Mutating a minibinder against an Actinomycetota amidohydrolase

The target was a nicotinamide-nucleotide amidohydrolase family protein from Actinomycetota.

Target sequence: MQTAPELINALKQRGETVSTVESLTGGLLCASLTDVAGSSAVVRGGVVAYTIDAKRDVVAVDPALLREHGAVSAQVAVALADRILAIFGSTWALSTTGVAGPATQEGKPVGTVFVGVSGPYSEVLELHLEGDRYDIRQQTCQAAMELLLRALEYEREAVSLE

Starting binder sequence: REIIIITVTLGDRTYTYEFRVEDGKLSPVKGGDLEGVPVDNELEALRRIREEVLRDDDDDDDDDRRRRRPLKFRIYRQIEP

Folding the sequences together gives this model.
């Protein structure tokens, strides 16, 4: 089974929802989820916070985090996911931020990517991806969906003891 | 070649555990009673950390009877290039 249908089905079975906030992926993650028929039952929506100003002004990421760590950082990926979780009131939130290239950003090489999940289980994943801009954005979307699938398993098995 | 840092928050207390992952097994680098005790997989690590944190919380019963304190896990995972 492809990852997006598997994730949508898992969320439907659990009666849970997801929202997204995307930087480098530009809306591709939300589009991948909504490509699945019936996804409206579980996808609450998404925001593309493409620029630093949008992260500060639209998503309300703490400006101190942006100044201290830069937009391509674990700390900002976490903040993005936490903020969008609250904004949409979803069970889960996914965030993406990173350097798709061809230029470096904030002194970080092309392929530096952070993916966050917030919810009953929270994680941030630091990746160092290979390929061109298209490859990096696609791999990021795949990693985000796989991260949420793992979060669903870990929450059930380790965090929620029922 | 992974580094996993697990941060657990209970009320205003924070516990941090760091593991190096090689061949699917976790080797504790830092953290509590788990230091130096190998762990077979991540789910086992999460379960043992939860048990340790909740055991430590029981030592403060008087304050805890009036409120629920949520247990929050935050994981940082770095996959080496």
């Amino acid at each position: 089974m492809q990852t997006a249908p598997e994730l949508i089905n898992a969320l439907k079975q659990r009666g849970e929802t997801v929202s997204t906030v995307e930087s480098l992926t530009g809306g591709l993650l939300c589009a991948s989820l909504t490509d699945v028929a019936g996804s409206s039952a579980v996808v609450r929506g998404g925001v593309v916070a493409y620029t630093i100003d949008a992260k500060r002004d639209v998503v309300a990421v703490d400006p101190a985090l942006l100044r201290e760590h830069g937009a391509v950082s674990a700390q900002v990926a976490v903040a993005l996911a936490d903020r969008i979780l609250a904004i949409f009131g979803s069970t889960w939130a996914l965030s993406t931020t990173g350097v798709a290239g061809p230029a470096t950003q904030e002194g970080k090489p092309v392929g530096t990517v952070f993916v966050g999940v917030s919810g009953p289980y929270s994680e941030v994943l630091e990746l160092h991806l290979e390929g061109d801009r298209y490859d990096i954005r696609q791999q990021t979307c795949q990693a985000a969906m796989e991260l949420l699938l793992r979060a669903l398993e870990y929450e059930r098995e380790a965090v929620s003891l029922e | 070649r992974e580094i996993i840092i697990i941060t657990v928050t209970l009320g205003d207390r924070t516990y941090t555990y760091e593991f190096r992952v090689e061949d699917g097994k976790l080797s504790p680098v830092k953290g509590g009673d788990l230091e130096g005790v190998p762990v077979d997989n991540e789910l086992e690590a999460l379960r043992r950390i939860r048990e340790e944190v909740l055991r430590d919380d029981d030592d403060d019963d008087d304050d805890d009877r009036r409120r629920r304190r949520p247990l929050k896990f935050r994981i940082y995972r770095q996959i080496e290039p």

All structures and outcomes described here are computed predictions, not measurements.

The first mutant changed binder Leu46 to Ile and Arg77 to Glu, and predicted binding was greatly reduced. In the parent, Leu46 on the binder's helix lay against target Tyr154 and Ala158, while Arg77, on a strand paired with the target's, formed a salt bridge with target Glu123. Glutamate might repel that partner, but the mutant could not be placed reliably. The starting design remained the parent.

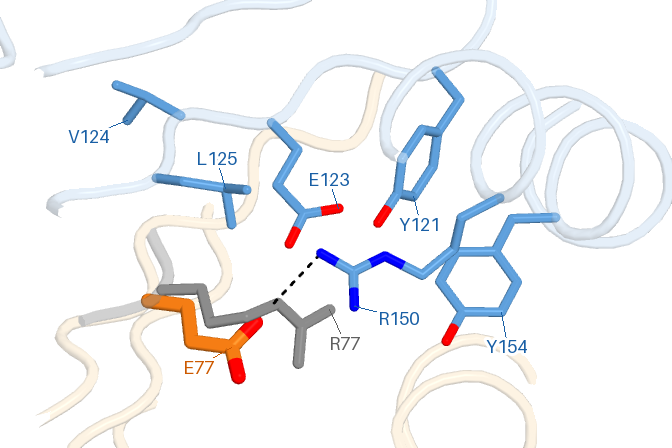
Binder Arg77 to Glu near target Glu123 and Arg150, with the old side chain gray, the new one orange and target residues blue. Dashes in these pictures mark polar contacts in a single prediction; only those that persist from model to model count as bonds in the text.

Changing Glu42 to His, Arg47 to Lys and Ile79 to Val gave a large predicted loss. His42 preserved a hydrogen bond to target Tyr154, and Lys47 reached target Leu161. Val79, a carbon smaller than isoleucine, still touched target Leu127 but no longer Leu125. Thinner hydrophobic packing may have contributed, and the mutant was dropped.

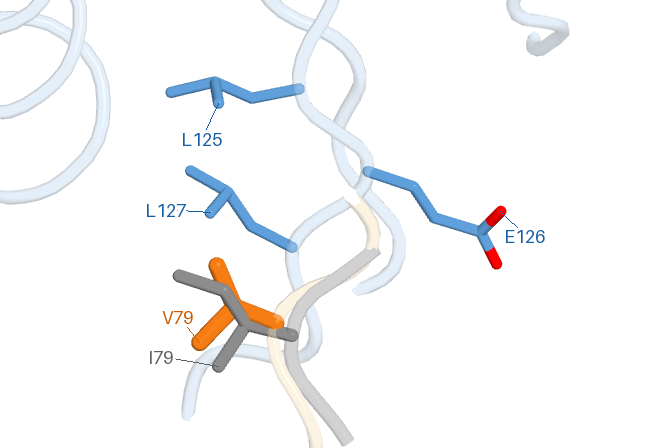
Binder Ile79 to Val beside target Leu125, Glu126 and Leu127.

Leu46 to Ser with Ile75 to Asp sharply reduced predicted binding and left no dependable model of the complex. Ile75 had rested against target Tyr121 and Glu123. Aspartate there would put one acid beside another, while serine would remove most of the nonpolar surface at binder position 46, so either could have hurt.

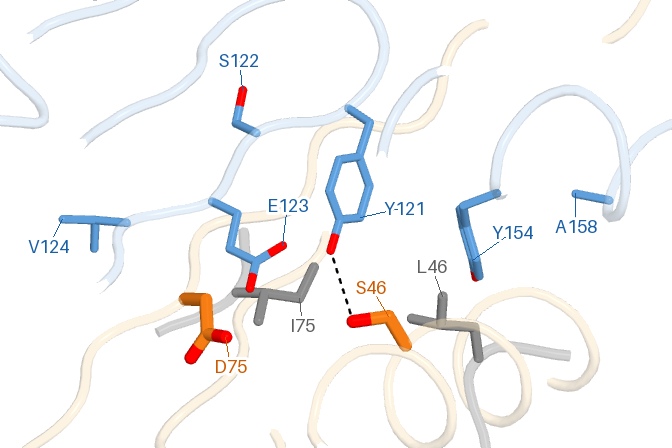
Binder Ile75 to Asp and Leu46 to Ser, with target Tyr121, Glu123, Tyr154 and Ala158.

Leu43 to Ile with Gln78 to Lys produced a predicted gain, and this mutant became the parent. Both positions kept their partners: target Tyr154 and Glu157 for Ile43, and target Glu126 for Lys78. Binder Phe73 also picked up target Tyr121. A positive charge near the glutamate plausibly helped, although no salt bridge appeared and neither mutation was tested alone.

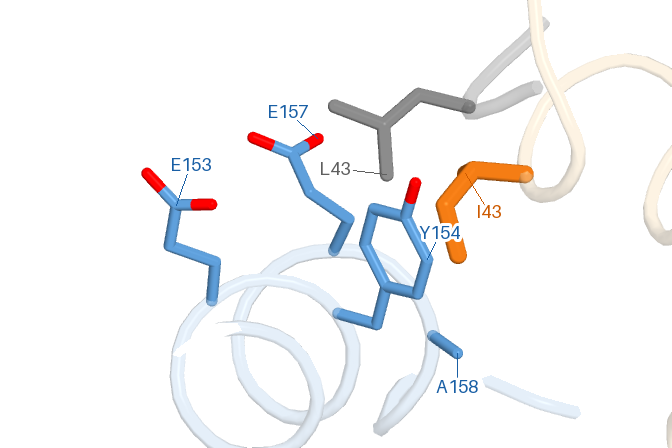
Binder Leu43 to Ile among target Glu153, Tyr154, Glu157 and Ala158.

With Ile43 to Leu, Leu54 to Met and Phe73 to Trp, predicted binding was essentially unchanged, so the parent stayed. Leu43 added target Ala158, Trp73 spread from target Tyr121 onto Ser122 and Ala158, and position 54 still had no lasting contact. Touching more of the target did not automatically make a better design.

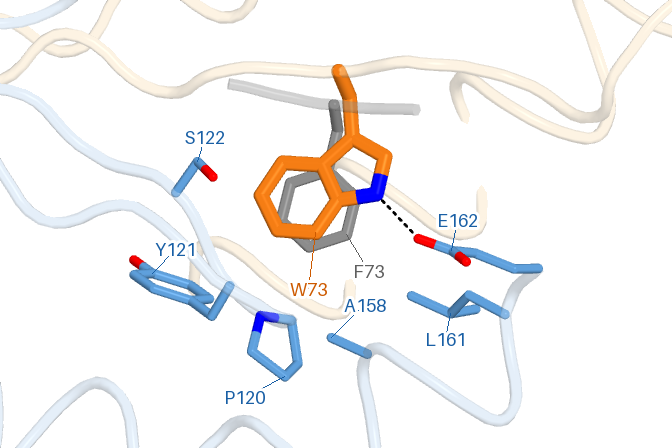
Binder Phe73 to Trp near target Tyr121, Ser122 and Ala158.

Arg50 to Ala with Leu54 to Arg left predicted binding about the same and was not kept. Alanine gave up most of the contact with target Leu161, which binder Arg47 now touched, and Arg54 only grazed target Leu161 and Glu162. The long side chain at position 50 therefore seemed dispensable in this setting.

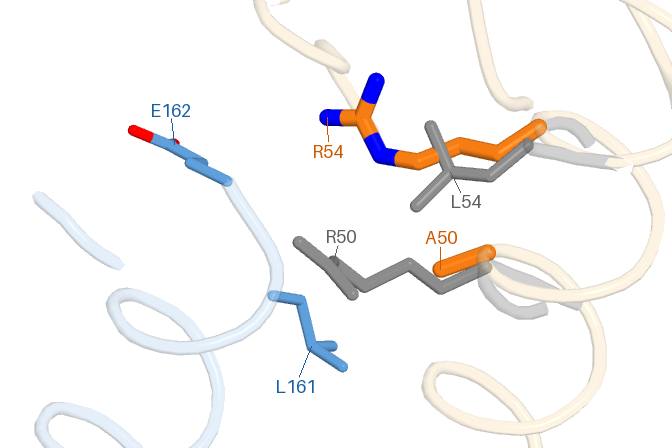
Binder Arg50 to Ala and Leu54 to Arg beside target Leu161 and Glu162.

Phe73 to Trp with Arg74 to Gln improved predicted binding, and both were carried forward. The larger ring again covered target Tyr121, Ser122 and Ala158. Gln74 stayed against target Val78 but gave up arginine's salt bridge to target Asp82, which was apparently not essential. Because tryptophan had also appeared in a neutral mutant, the gain could not be assigned to it alone.

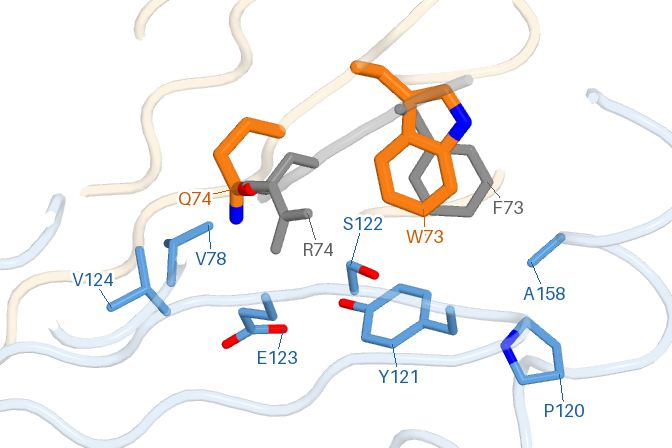
Binder Phe73 to Trp and Arg74 to Gln, with target Val78, Tyr121, Ser122 and Ala158.

Mutating Trp73 to Gln and Ile75 to His brought a predicted loss. Gln73 merely brushed target Ser122, leaving the ring's packing unreplaced. His75 kept isoleucine's neighbors and added hydrogen bonds to target Tyr121 and the Ser122 backbone. The new polar bonds apparently did not make up for the nonpolar surface removed.

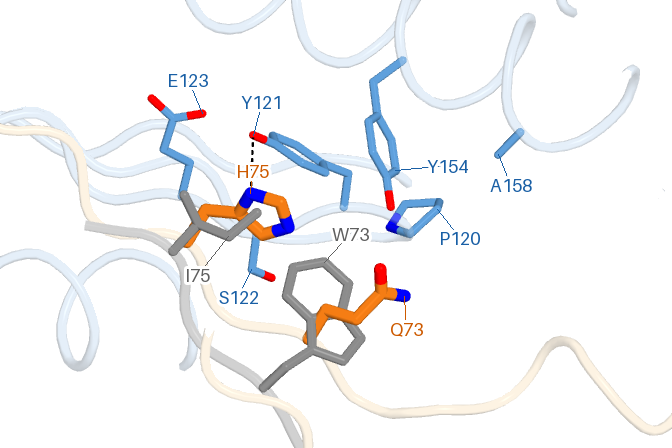
Binder Ile75 to His and Trp73 to Gln near target Tyr121, Ser122, Glu123 and Ala158.

Ile43 to Tyr with Arg50 to Trp caused a large predicted loss. In this parent, Ile43 touched target Tyr121, Tyr154, Glu157 and Ala158, of which tyrosine kept only Tyr154 and Glu157. Trp50 lost both the packing against target Leu161 and a hydrogen bond to its backbone. Since alanine had been tolerated at position 50, a poor fit of one or both bulky rings seemed likelier than a need for arginine.

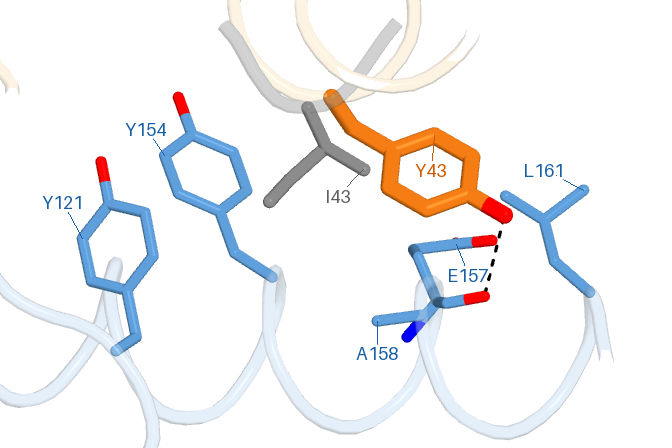
Binder Ile43 to Tyr among target Tyr121, Tyr154, Glu157 and Ala158.

After Ile43 to Met and Ile75 to Leu, predicted binding was roughly level, and the parent was retained. Met43 reached the same target residues as isoleucine. Leu75 slipped off target Tyr121 but kept the contact with Glu123 and the backbone hydrogen bond to Val124. Both sites appeared to accept another nonpolar side chain of similar size.

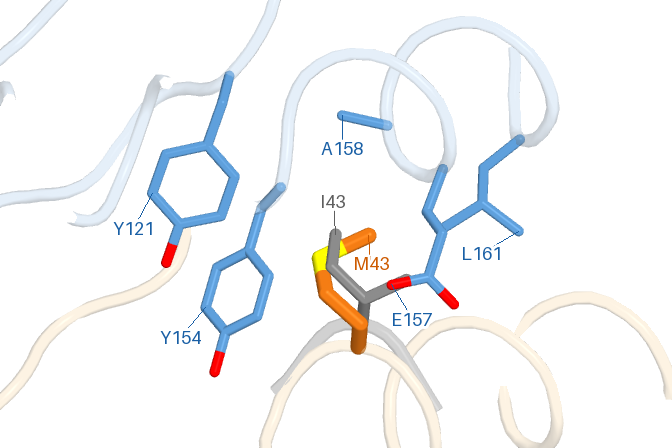
Binder Ile43 to Met with target Tyr121, Tyr154, Glu157 and Ala158.

Tyr76 to Phe with Arg77 to Lys reduced predicted binding. Phe76 still lay against target Ala74, Val124 and Glu126, but without a hydroxyl it lost the hydrogen bond to Glu126. Lys77 kept arginine's contacts, including the salt bridge to target Glu123. The missing hydroxyl was the most direct explanation, though the lysine or accompanying shifts along the binder's helix could also have mattered.

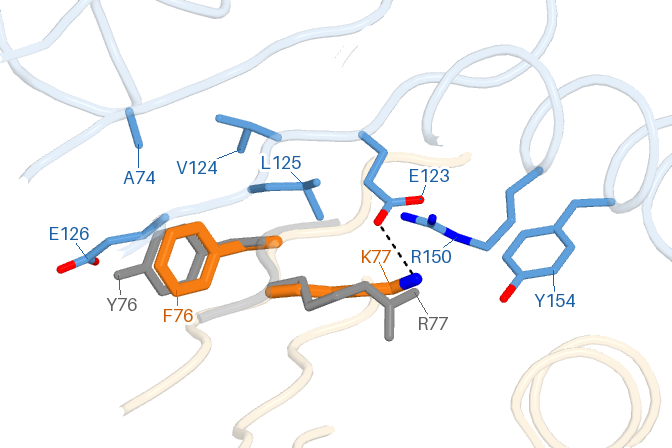
Binder Arg77 to Lys and Tyr76 to Phe near target Ala74, Glu123, Val124 and Glu126.

When Arg77 to Glu was paired with Ile79 to Ser, predicted binding fell steeply. Glu77 gained a salt bridge to target Arg150 but now faced a like charge in target Glu123. Ser79 lost the packing on target Leu125 and Leu127. Both positions retained their backbone hydrogen bonds, suggesting that strand pairing was not enough without suitable side chains.

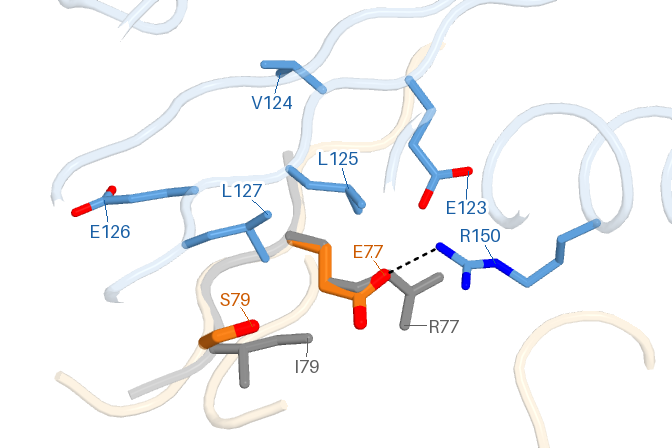
Binder Arg77 to Glu and Ile79 to Ser, with target Glu123, Leu125, Leu127 and Arg150.

Leu46 to Ala with Arg77 to Met led to a large predicted loss, with no trustworthy binding arrangement to inspect. Alanine shortened a side chain that touched target Leu161 in this parent. Methionine would remove arginine's repulsion from target Arg150, but also its salt bridge to target Glu123. The costs of the two mutations could not be separated.

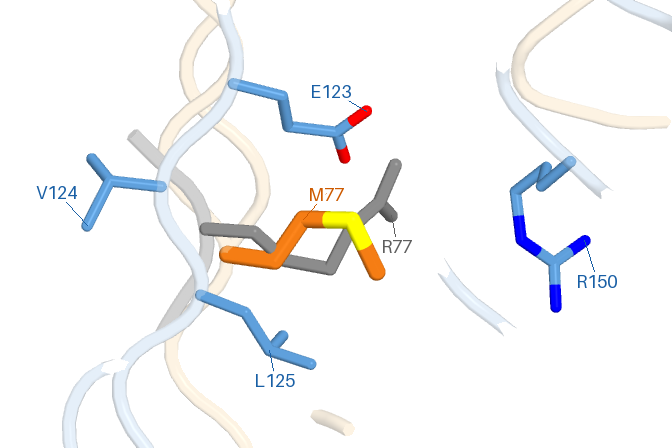
Binder Arg77 to Met near target Glu123, Leu125 and Arg150.

Together, Ile3 to Asp, Glu42 to Met and Leu54 to Arg improved predicted binding, making this mutant the parent. Positions 3 and 54 had no persistent target contact before or after. Glu42 had formed a salt bridge with target Arg150 and a hydrogen bond with Tyr154, but sat close to the target's negative Glu123. Met42 simply rested on Tyr154, perhaps sparing both that repulsion and the cost of stripping water from a charge. Nearby, binder Leu46 shifted onto target Tyr154 and Ala158, and binder Arg47 bonded to the backbone of target Glu157.

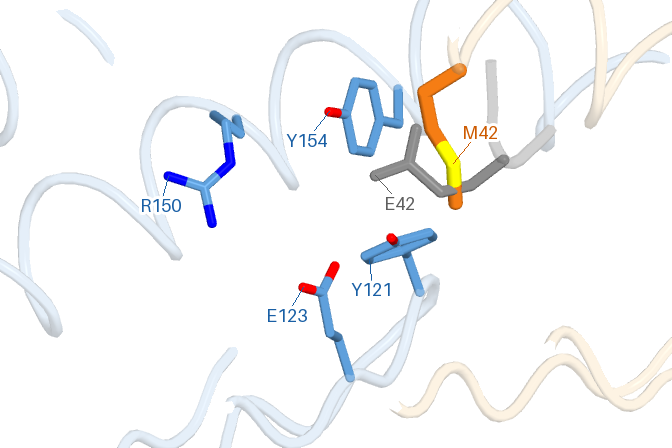
Binder Glu42 to Met among target Tyr121, Glu123, Arg150 and Tyr154.

Met42 to Glu, Ile43 to Leu and Lys78 to Gln restored three starting residues and gave a predicted loss. Glu42 recovered its polar bonds along with its closeness to target Glu123, and the contacts just gained by binder Leu46 and Arg47 disappeared. Leu43 still met target Tyr154 and Glu157, and Gln78 still met target Glu126. Because binder Asp3 and Arg54 remained, at least one of the reverted positions evidently mattered.

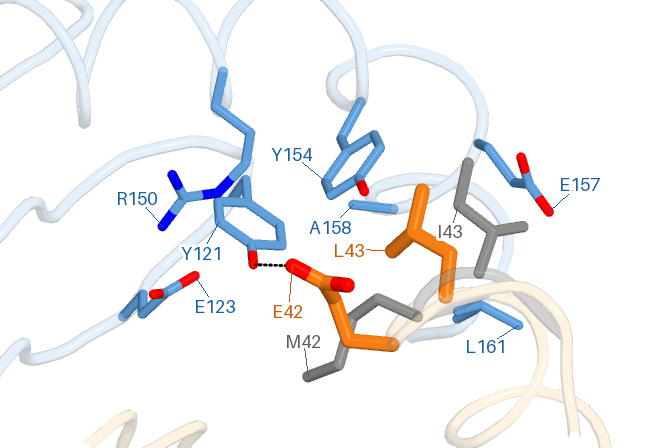
Binder Ile43 to Leu and Met42 to Glu near target Glu123, Arg150, Tyr154 and Glu157, with the old binder laid onto the new pose.

Arg77 to Tyr with Lys78 to Pro greatly reduced predicted binding, and the binder's placement became uncertain. Tyrosine could not replace the salt bridge to target Glu123. Proline removed the positive charge beside target Glu126, and its constrained backbone may have distorted the pairing strand.

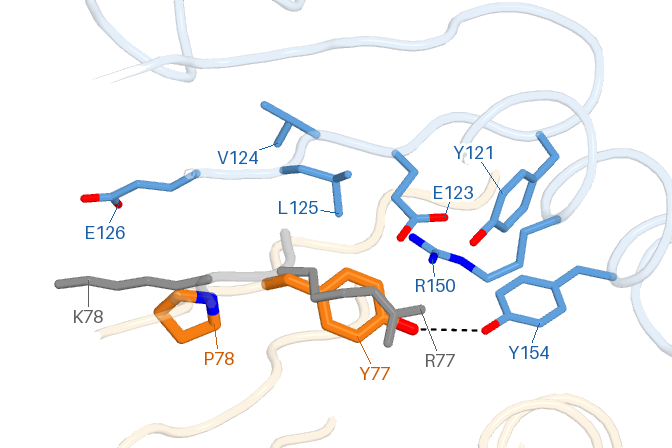
Binder Arg77 to Tyr and Lys78 to Pro, with target Glu123, Leu125, Glu126 and Tyr154.

The best design overall carried Ile3 to Asp, Glu42 to Met, Leu43 to Ile, Leu54 to Arg, Phe73 to Trp, Arg74 to Gln and Gln78 to Lys. Its interface was modelled confidently, and its predicted binding was greatly improved over the start.

Final binder sequence: REDIIITVTLGDRTYTYEFRVEDGKLSPVKGGDLEGVPVDNMIEALRRIREEVRRDDDDDDDDDRRRRRPLKWQIYRKIEP

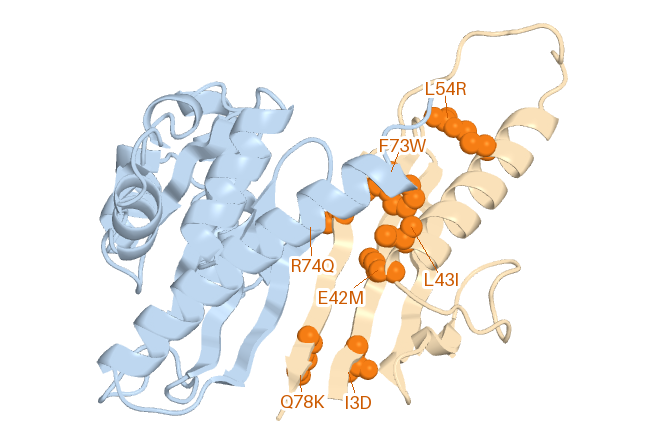
The whole final complex, with the target pale blue, the binder pale orange and side chains that differ from the start as orange spheres.

The predictions favored a binder strand paired with the target backbone at Ser122, Val124 and Glu126. Along that strand, they favored an aromatic ring at 73, isoleucine or leucine at 75, and isoleucine at 79 to cover target Leu125 and Leu127. The target's acids were best met by binder Arg77 at Glu123, and by binder Tyr76 and Lys78 at Glu126. On the binder's helix, they favored medium-sized nonpolar residues around target Tyr154: methionine at 42, isoleucine or methionine at 43, and leucine at 46. Binder position 54 appeared permissive, and neither 50 nor 74 seemed to need arginine.

Because mutations always came in groups, these preferences remain inferences. With that caution, the predictions argued against acidic or uncharged residues at binder position 77, smaller side chains at 46 or 79, polar replacements at 73 and 75, bulky rings at 43 and 50, and proline within the pairing strand.